# Paired mutations in a minibinder against a bacterial response regulator

The starting design was a helical minibinder of 91 residues, set against a bacterial response regulator, possibly a single domain of it. All structures were computer models, and the effects on binding were predicted from their interfaces rather than measured.

Target sequence: MSRILVIDDDIQIQELLREVLETAGHEVTTTGDARRGLALFREAPFSLVITDILMPSKEGLETIQELRREAPDVKIVAISAGFHWAGFDVLELAKRVGATSILQKPFDIPTLLRTVEDVLRA

Starting binder sequence: HLTKEEKEEIEFYEIYNKEQPIQKEYVLKALKEIDDNKDNLSDKEKSDVLEKYIDAVDKEFRKKYGNNPVMDKVLLVFRTAARLILILYMQ

Modelled complex:
């Protein structure tokens, strides 16, 4: 049982993650807005944050930095479609910035559950 | 016959692949300006320098290719990658 925060502006992703992770016995809070997500985290800490990194504003990326600074032990899974830009793997950049692990869209349910279990156990 | 979604995906990858060299040039110009002035720039000011170049790419590309979902996606990937690179550069 862990408290999990999901930050993704795609409602279908929010619903999928909530359904799957709650069925696995976790407590899930979802939001489409990174600033709202930070406020939720500050009200009551989470063991895991799952966040999309492809957002229109830079606030999503600043969230990873702020979470790591404020809660060094928090686990962060960065999700996104896989892109290579100018020779860089964008999801690997997020890992270097401070994400604990990455999850590439599209993903299936077993991959999601394995990723979450591995990160929470680490 | 291709669906609308399939046509947009093809257009996305054509622009995405074609235009990365110019996008890279803008990021390198931003990093050079930041590096040339690093003793006088805060982290916020360094971010502002990058955002100036991101805005320039945005304007140039929207003038060349228009305002549409394909361009929104191309620029979203660009902005995300550029911002991540600056964050790593400042570490």
């Amino acid at each position: 049982m862990s408290r999990i925060l999901v930050i993704d502006d795609d409602i279908q992703i929010q619903e999928l993650l909530r359904e799957v992770l709650e069925t696995a016995g976790h407590e899930v809070t979802t939001t489409g807005d990174a600033r709202r997500g930070l406020a939720l985290f500050r009200e009551a800490p989470f063991s895991l944050v799952i966040t999309d990194i492809l957002m229109p504003s830079k606030e999503g990326l600043e969230t990873i930095q702020e979470l790591r600074r404020e809660a060094p032990d928090v686990k962060i899974v960065a999700i996104s479609a896989g892109f290579h830009w100018a020779g860089f793997d964008v999801l690997e950049l997020a890992k270097r910035v401070g994400a604990t692990s990455i999850l590439q869209k599209p993903f299936d349910i077993p991959t999601l559950l394995r990723t979450v279990e591995d990160v929470l156990r680490a | 016959h291709l669906t609308k979604e399939e046509k947009e995906e093809i257009e996305f990858y054509e622009i995405y692949n074609k235009e990365q060299p110019i996008q890279k040039e803008y990021v390198l110009k931003a990093l050079k300006e930041i590096d040339d002035n690093k003793d006088n720039l805060s982290d916020k000011e360094k971010s502002d320098v990058l955002e100036k170049y991101i805005d320039a790419v945005d304007k140039e590309f929207r003038k060349k290719y228009g305002n549409n979902p394909v361009m929104d996606k191309v620029l979203l990937v660009f902005r995300t990658a550029a911002r991540l690179i600056l964050i790593l550069y400042m570490q």

The binder's first and third helices enclosed a target loop bearing Phe83, His84, Trp85 and Ala86. The third helix also lay across target Leu54 and Met55 and reached a largely hydrophobic patch formed by Leu61, Leu93 and Val97. The second helix made a hydrogen bond to target Lys58. All mutations were in the binder, and each mutant was compared with the current lead, initially the starting design.

## 1. Positions 24 and 76

Lysine 24, which rested against target Ala86, was changed to arginine, and leucine 76, which lay on target Leu54 and Met55, to phenylalanine. The mutant was predicted to bind much more loosely. No reliable bound arrangement emerged. A rigid ring may have been too bulky at position 76, although either mutation could have been responsible.

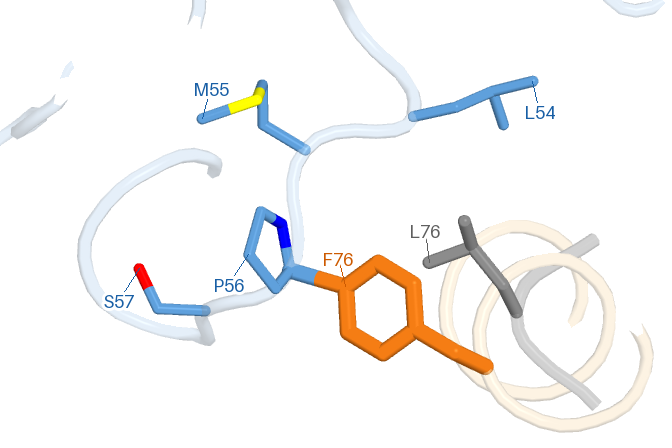
Leucine 76 to phenylalanine near target Leu54, Met55, Pro56 and Ser57, with the old side chain gray, the new one orange and target residues blue. Throughout, dashed lines are the polar contacts of just the one model drawn; the text counts only contacts that most of the models share.

## 2. Positions 47 and 78

Serine 47 to aspartate replaced a hydrogen-bond partner of target Lys58, while phenylalanine 78 to valine removed a ring from beside target Trp85. The pair was flagged for a large predicted loss of affinity. Asp47 formed a salt bridge with Lys58, but Val78 scarcely reached Trp85, and binder Tyr16 shifted from target Phe83 to Trp85. An exposed ion pair probably could not compensate for lost aromatic packing.

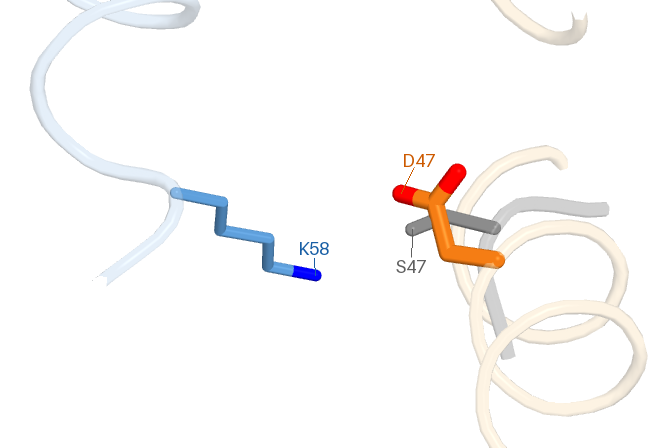
Serine 47 to aspartate beside target Lys58.

## 3. Positions 79 and 83

Arginine 79, which grazed target Pro56, was changed to lysine, and arginine 83, which lay against target Lys58 and Leu61, to glutamine. Introduced into the current lead, these mutations strengthened predicted binding, and both were carried forward.

Lys79 hydrogen-bonded to the backbone of target Met55, Pro56 and Ser57, as suits an amino group facing a loop's carbonyl oxygens. Gln83 kept the Leu61 contact, and binder Asp55 gained a salt bridge to Lys58. Removing a positive charge near Lys58 may have allowed this pairing, but the two contributions were not separated.

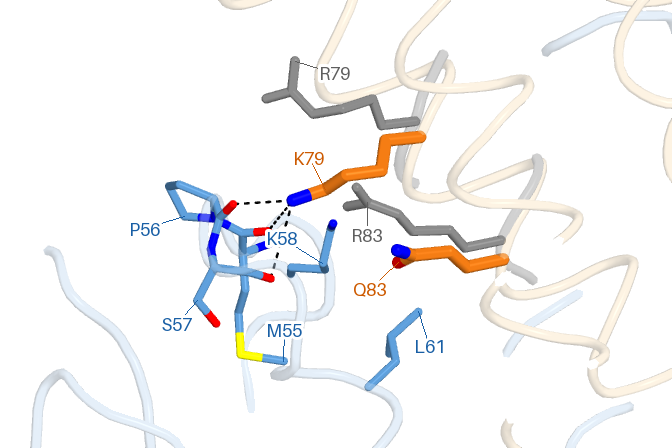
Arginine 79 to lysine and arginine 83 to glutamine, with target Met55, Pro56, Ser57, Lys58 and Leu61.

## 4. Positions 51 and 84

This mutant combined glutamate 51 to serine with leucine 84 to tyrosine. Glu51 had only brushed target Lys58, whereas Leu84 had nestled among target Leu61, Leu93, Ala94 and Val97. The computed verdict was strongly destabilizing for binding. The complex could not be modelled with confidence, plausibly because a large ring with a polar hydroxyl suited the hydrophobic pocket poorly.

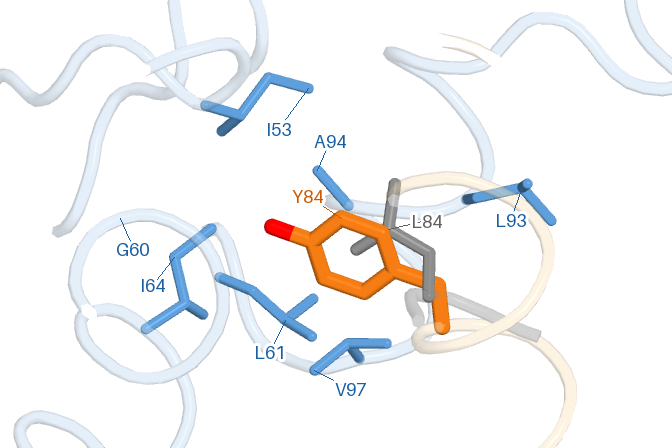
Leucine 84 to tyrosine among target Ile53, Leu61, Leu93, Ala94 and Val97.

## 5. Positions 16 and 20

Tyrosine 16 was changed to leucine and glutamine 20 to tyrosine. Both original residues had hydrogen-bonded to the backbone of target His84, and Gln20 had also bonded to that of Ala86 and leaned on Trp85. The result was a major predicted loss for binding. No convincing complex was found. Leucine cannot form side-chain hydrogen bonds, and tyrosine was unlikely to reproduce the geometry of the glutamine amide.

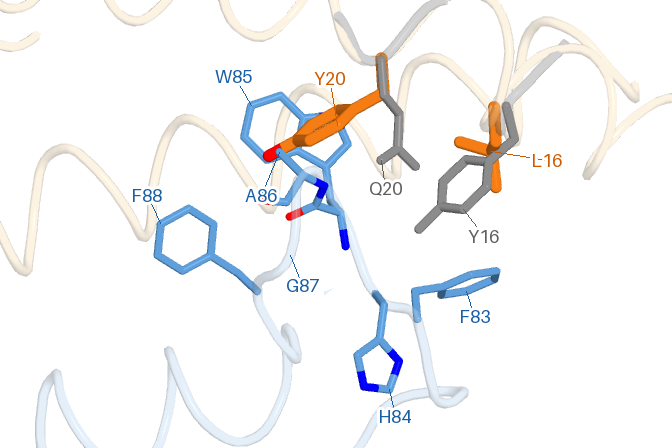
Tyrosine 16 to leucine and glutamine 20 to tyrosine, laid onto the earlier design's pose beside target Phe83, His84, Trp85 and Ala86.

## 6. Positions 79 and 88

Lysine 79 to asparagine shortened the side chain bonded to the target's Met55–Ser57 backbone, and leucine 88 to aspartate placed a charge against target Arg96 and Val97. Binding dropped steeply, according to the model. Asn79 lost the backbone bonds, while Asp88 paired with Arg96 but left Val97. Binder Glu51 replaced Asp55 as the partner of target Lys58. The new salt bridges apparently did not make up for the lost hydrogen bonds and hydrophobic contact.

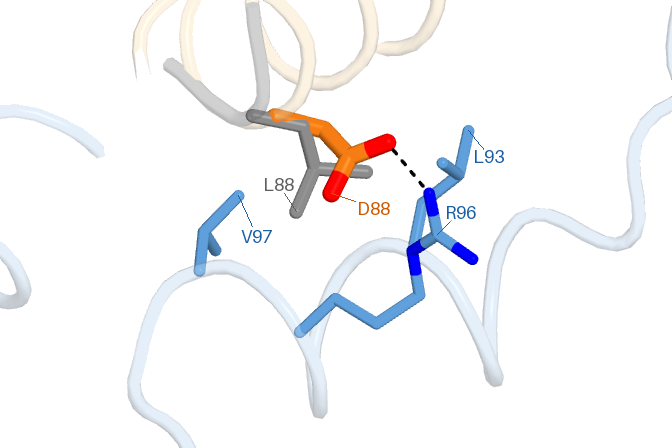
Leucine 88 to aspartate beside target Leu93, Arg96 and Val97.

## 7. Positions 12 and 51

Phenylalanine 12, which sat against target Phe83, was changed to methionine, and glutamate 51, at the edge of target Lys58, to lysine. The mutant was expected to bind far more weakly. Its placement on the target was uncertain. Losing the contact between aromatic rings and putting a like charge near Lys58 were both plausible causes.

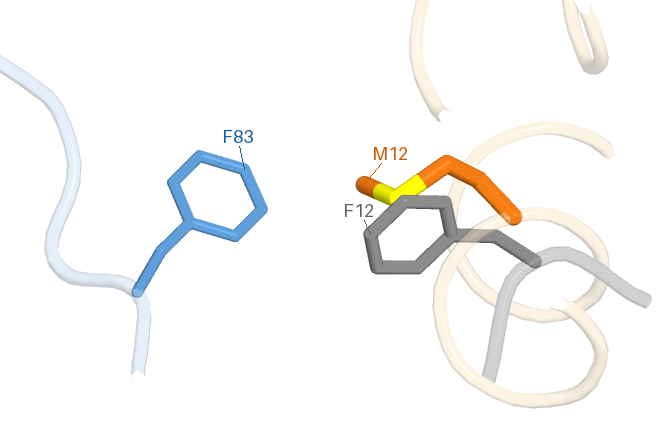
Phenylalanine 12 to methionine beside target Phe83.

## 8. Positions 24 and 83

Lysine 24 to arginine was paired with glutamine 83 to asparagine, at residues that had contacted target Ala86 and Leu61, respectively. The prediction indicated a large affinity loss. Arg24 kept the Ala86 contact, but the shorter Asn83 hardly reached Leu61. Binder Lys79 lost its bonds to target Met55 and Ser57, and the salt bridge from binder Asp55 disappeared, suggesting that the length of residue 83 helped to seat its neighbors.

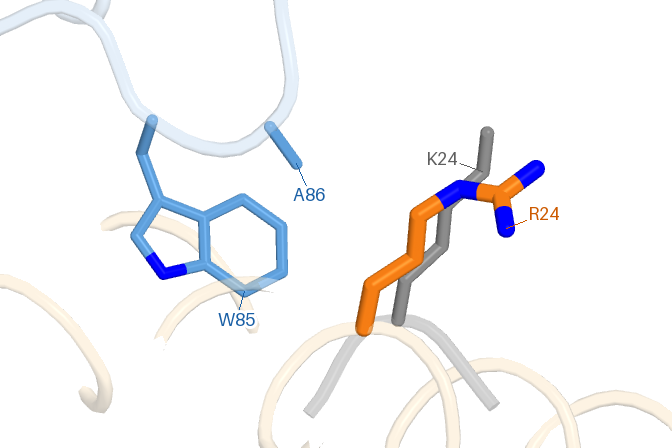
Lysine 24 to arginine beside target Trp85 and Ala86.

## 9. Positions 24 and 51

Lysine 24, beside target Ala86, was changed to glutamate, and glutamate 51, in marginal contact with target Lys58, to glutamine. In the current lead, these mutations severely impaired predicted binding. No dependable complex was obtained. Both altered charge, but the modest original contacts did not explain so large an effect.

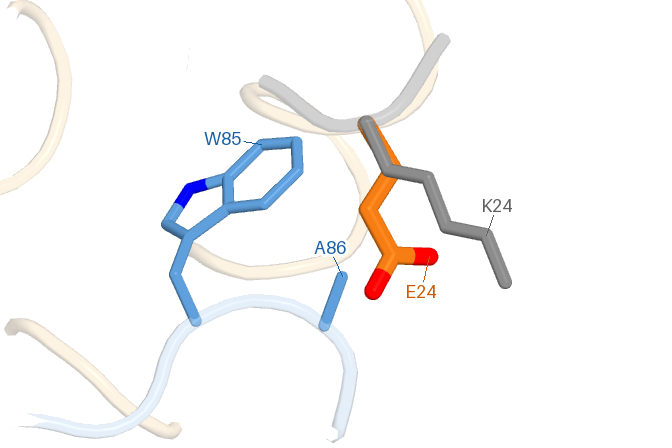
Lysine 24 to glutamate beside target Trp85 and Ala86.

## 10. Positions 76 and 88

Leucine 76 to tryptophan enlarged the residue on target Leu54 and Met55, and leucine 88 to tryptophan enlarged the one on target Arg96 and Val97. The pair was computed to be highly destabilizing for binding. The binder found no well-defined position. As with phenylalanine at 76, the added bulk may have kept the third helix from lying close to the target.

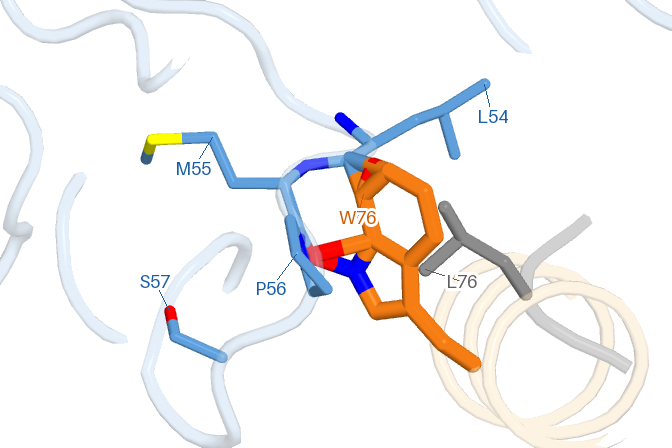
Leucine 76 to tryptophan near target Leu54, Met55, Pro56 and Ser57.

## 11. Positions 23 and 84

Glutamine 23 to glycine was combined with leucine 84 to tyrosine. Gln23 had both lain against and hydrogen-bonded to target Trp85, and Leu84 had occupied the pocket beside target Leu61. This amounted to a heavy predicted loss for binding. No trustworthy pose resulted. Glycine removed a Trp85 partner and tends to destabilize helices, while tyrosine may again have overfilled the pocket.

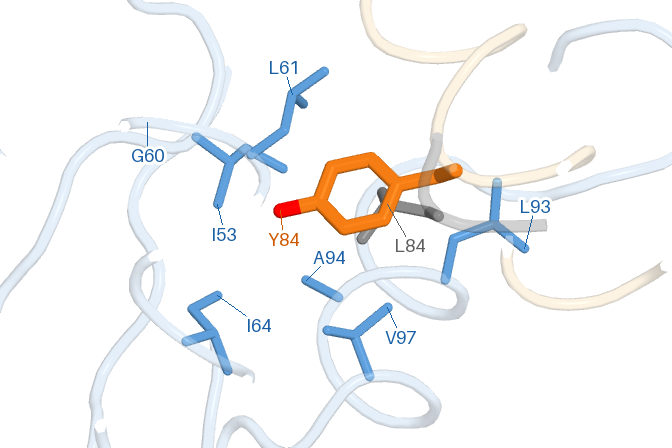
Leucine 84 to tyrosine among target Ile53, Leu61, Leu93, Ala94 and Val97.

## 12. Positions 77 and 78

Valine 77, which touched target Phe83, was changed to tryptophan, and phenylalanine 78, which supported target Trp85, to valine. Modelled binding fell sharply. Trp77 spread over target Leu54, Ala81 and Phe83, but binder Phe12 lost its contact with Phe83, and Val78 again fell nearly out of reach of Trp85. Both Val78 mutants fared badly, consistent with a need for a large side chain there.

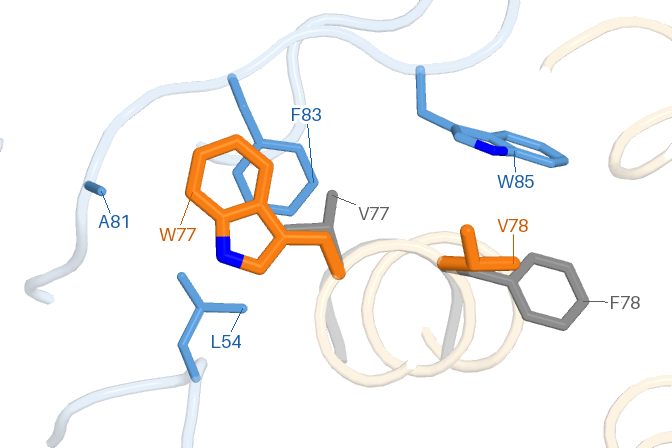
Valine 77 to tryptophan and phenylalanine 78 to valine, with target Leu54, Ala81, Phe83 and Trp85.

## 13. Positions 81 and 84

Alanine 81, directly against target Trp85, was changed to leucine, and leucine 84, in the target's hydrophobic pocket, to phenylalanine. The mutant was predicted to bind much less tightly. Its bound orientation was unresolved. Leu81 may have crowded Trp85. Phe84 lacked tyrosine's hydroxyl, so ring size was a possible common cause at that position, although it was never tested alone.

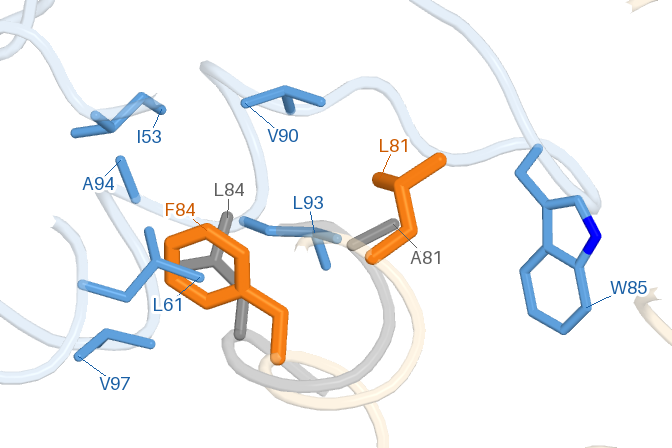
Alanine 81 to leucine and leucine 84 to phenylalanine, with target Leu61, Trp85, Leu93, Ala94 and Val97.

## 14. Positions 47 and 61

Serine 47 to threonine and phenylalanine 61 to glutamine altered second-helix residues that had no persistent target contact in the current lead. The pair was flagged for a predicted affinity gain, and both mutations were carried forward. Thr47 merely grazed target Glu62, and Gln61 made no lasting contact. The contacts did not explain the gain, which may have arisen indirectly through the packing of the binder's own helices.

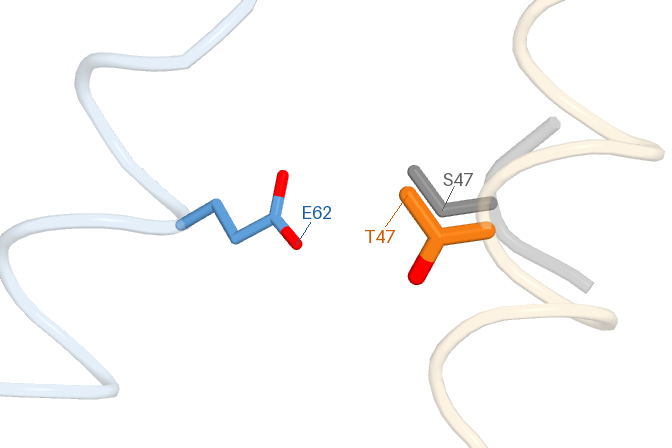
Serine 47 to threonine beside target Glu62.

## 15. Positions 16 and 91

Tyrosine 16, hydrogen-bonded to the backbone of target His84, was changed to methionine, and glutamine 91, which skimmed target Arg96 and Val97, to tryptophan. Placed in the current lead, the mutations greatly weakened predicted binding. Neither new residue made more than glancing contact, and binder Lys79 lost its bonds to target Met55 and Pro56. Like leucine, methionine at 16 lacked the hydroxyl that probably helped to secure the His84 loop.

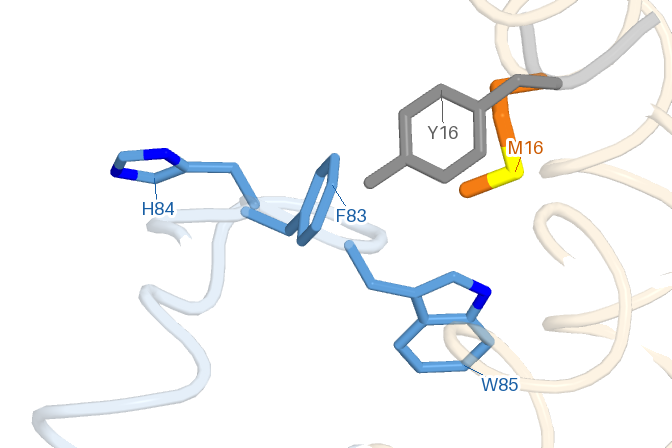
Tyrosine 16 to methionine near target Phe83, His84 and Trp85.

## 16. Positions 79 and 83

Lysine 79 to methionine was paired with glutamine 83 to tyrosine. Lys79 had bonded to the target's Met55–Ser57 backbone, while Gln83 had touched target Leu61 and by then also bonded to the backbone of Lys58. The computed effect was destabilizing for binding. Met79 rested on Ser57, and Tyr83 on Lys58 and Leu61, without those hydrogen bonds. Packing alone seemed a poor substitute against this polar backbone.

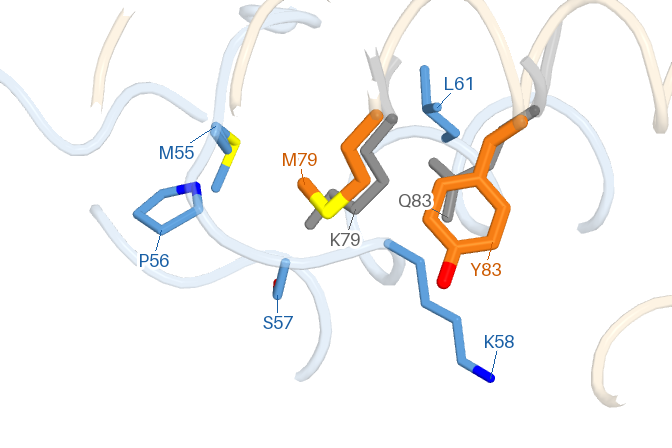
Lysine 79 to methionine and glutamine 83 to tyrosine, with target Met55, Pro56, Ser57, Lys58 and Leu61.

## 17. Positions 51 and 88

Glutamate 51, just touching target Lys58, was changed to arginine, and leucine 88, on target Arg96 and Val97, to isoleucine. The outcome was a predicted loss for binding. Ile88 kept both contacts and added target Leu93, but Arg51 brought a positive charge close to Lys58, and binder Lys79 lost its backbone bonds. Repulsion may have disturbed that target loop.

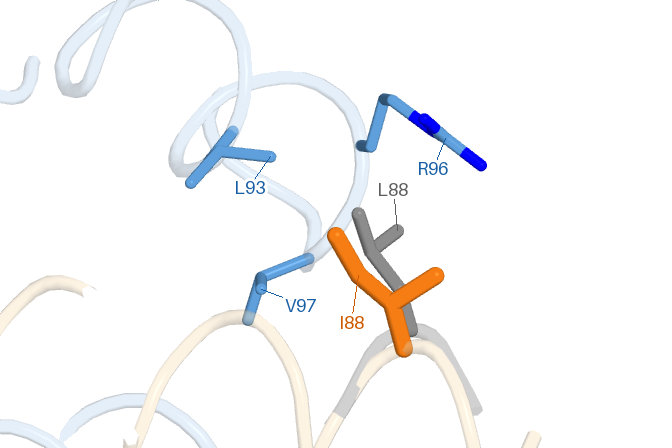
Leucine 88 to isoleucine beside target Leu93, Arg96 and Val97.

## 18. Positions 51 and 83

Glutamate 51 to phenylalanine and glutamine 83 to methionine replaced polar residues that had, respectively, brushed target Lys58 and bonded to its backbone. Binding declined in the model. Phe51 lay on target Ser57 and Lys58, and Met83 on Met55 and Leu61. Although new salt bridges formed elsewhere, the bonds from residue 83 to Lys58 and from binder Lys79 to target Met55 and Pro56 were lost, which probably outweighed the added packing.

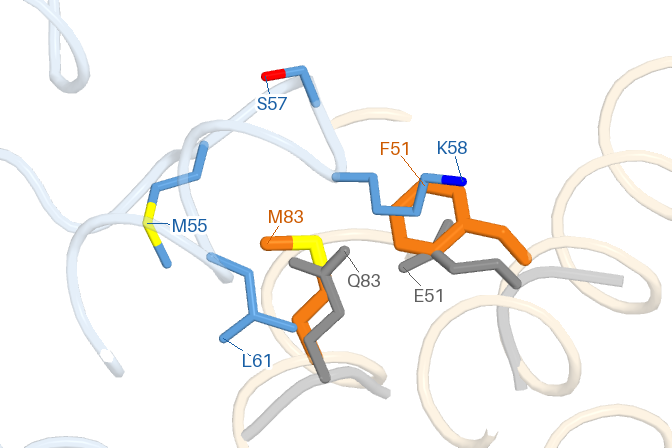
Glutamate 51 to phenylalanine and glutamine 83 to methionine, with target Met55, Ser57, Lys58 and Leu61.

## 19. Positions 13 and 24

Tyrosine 13, in faint contact with target Phe83, was changed to phenylalanine, and lysine 24, against target Ala86, to methionine. The mutant was predicted to bind more loosely. Phe13 made no consistent contact, whereas Met24 touched both Trp85 and Ala86. Farther away, binder Asp55 lost its salt bridge and Lys79 its bond to target Met55. The local contacts offered no clear explanation.

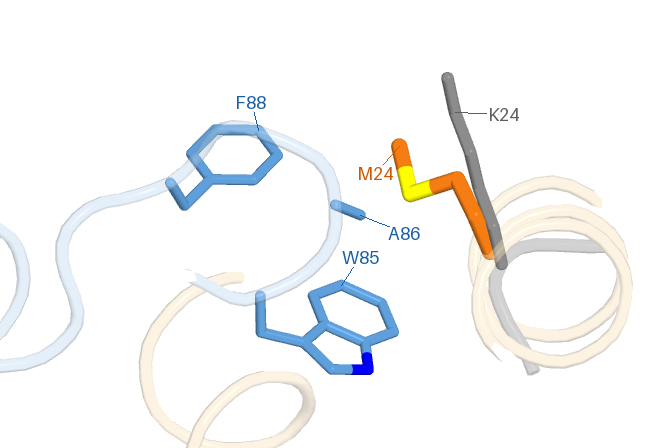
Lysine 24 to methionine near target Trp85, Ala86 and Phe88.

## Final design and what the target favors

The best design was mutant 14, which carried serine 47 to threonine, phenylalanine 61 to glutamine, arginine 79 to lysine and arginine 83 to glutamine. Its interface was modelled with confidence, and it was predicted to bind far better than the starting design.

Final binder sequence: HLTKEEKEEIEFYEIYNKEQPIQKEYVLKALKEIDDNKDNLSDKEKTDVLEKYIDAVDKEQRKKYGNNPVMDKVLLVFKTAAQLILILYMQ

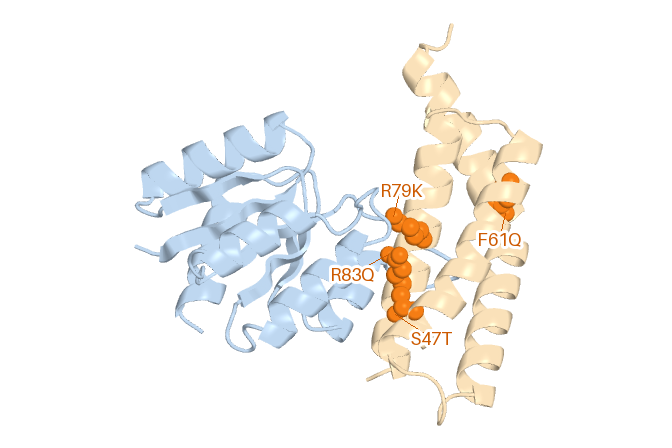
The final complex, with the target pale blue, the binder pale orange and side chains that differ from the start as orange spheres.

Because mutations came in pairs, preferences at individual positions remained inferences. Around target Trp85, the predictions favored a large aromatic residue at binder position 78, a small one at 81 and glutamines at 20 and 23. They favored Tyr16 for bonding to the target's His84 backbone, Phe12 and a compact Val77 against target Phe83, and Lys24 beside target Ala86. On the target's hydrophobic surfaces, they favored leucines at binder positions 76, 84 and 88.

Along the target's Met55–Lys58 loop, the predictions favored long hydrogen-bond donors, binder Lys79 and Gln83, with acidic Glu51 and Asp55 near target Lys58. They disfavored aromatic rings in place of the interface leucines, positive charge at binder position 51, and trading backbone hydrogen bonds or close packing for exposed salt bridges.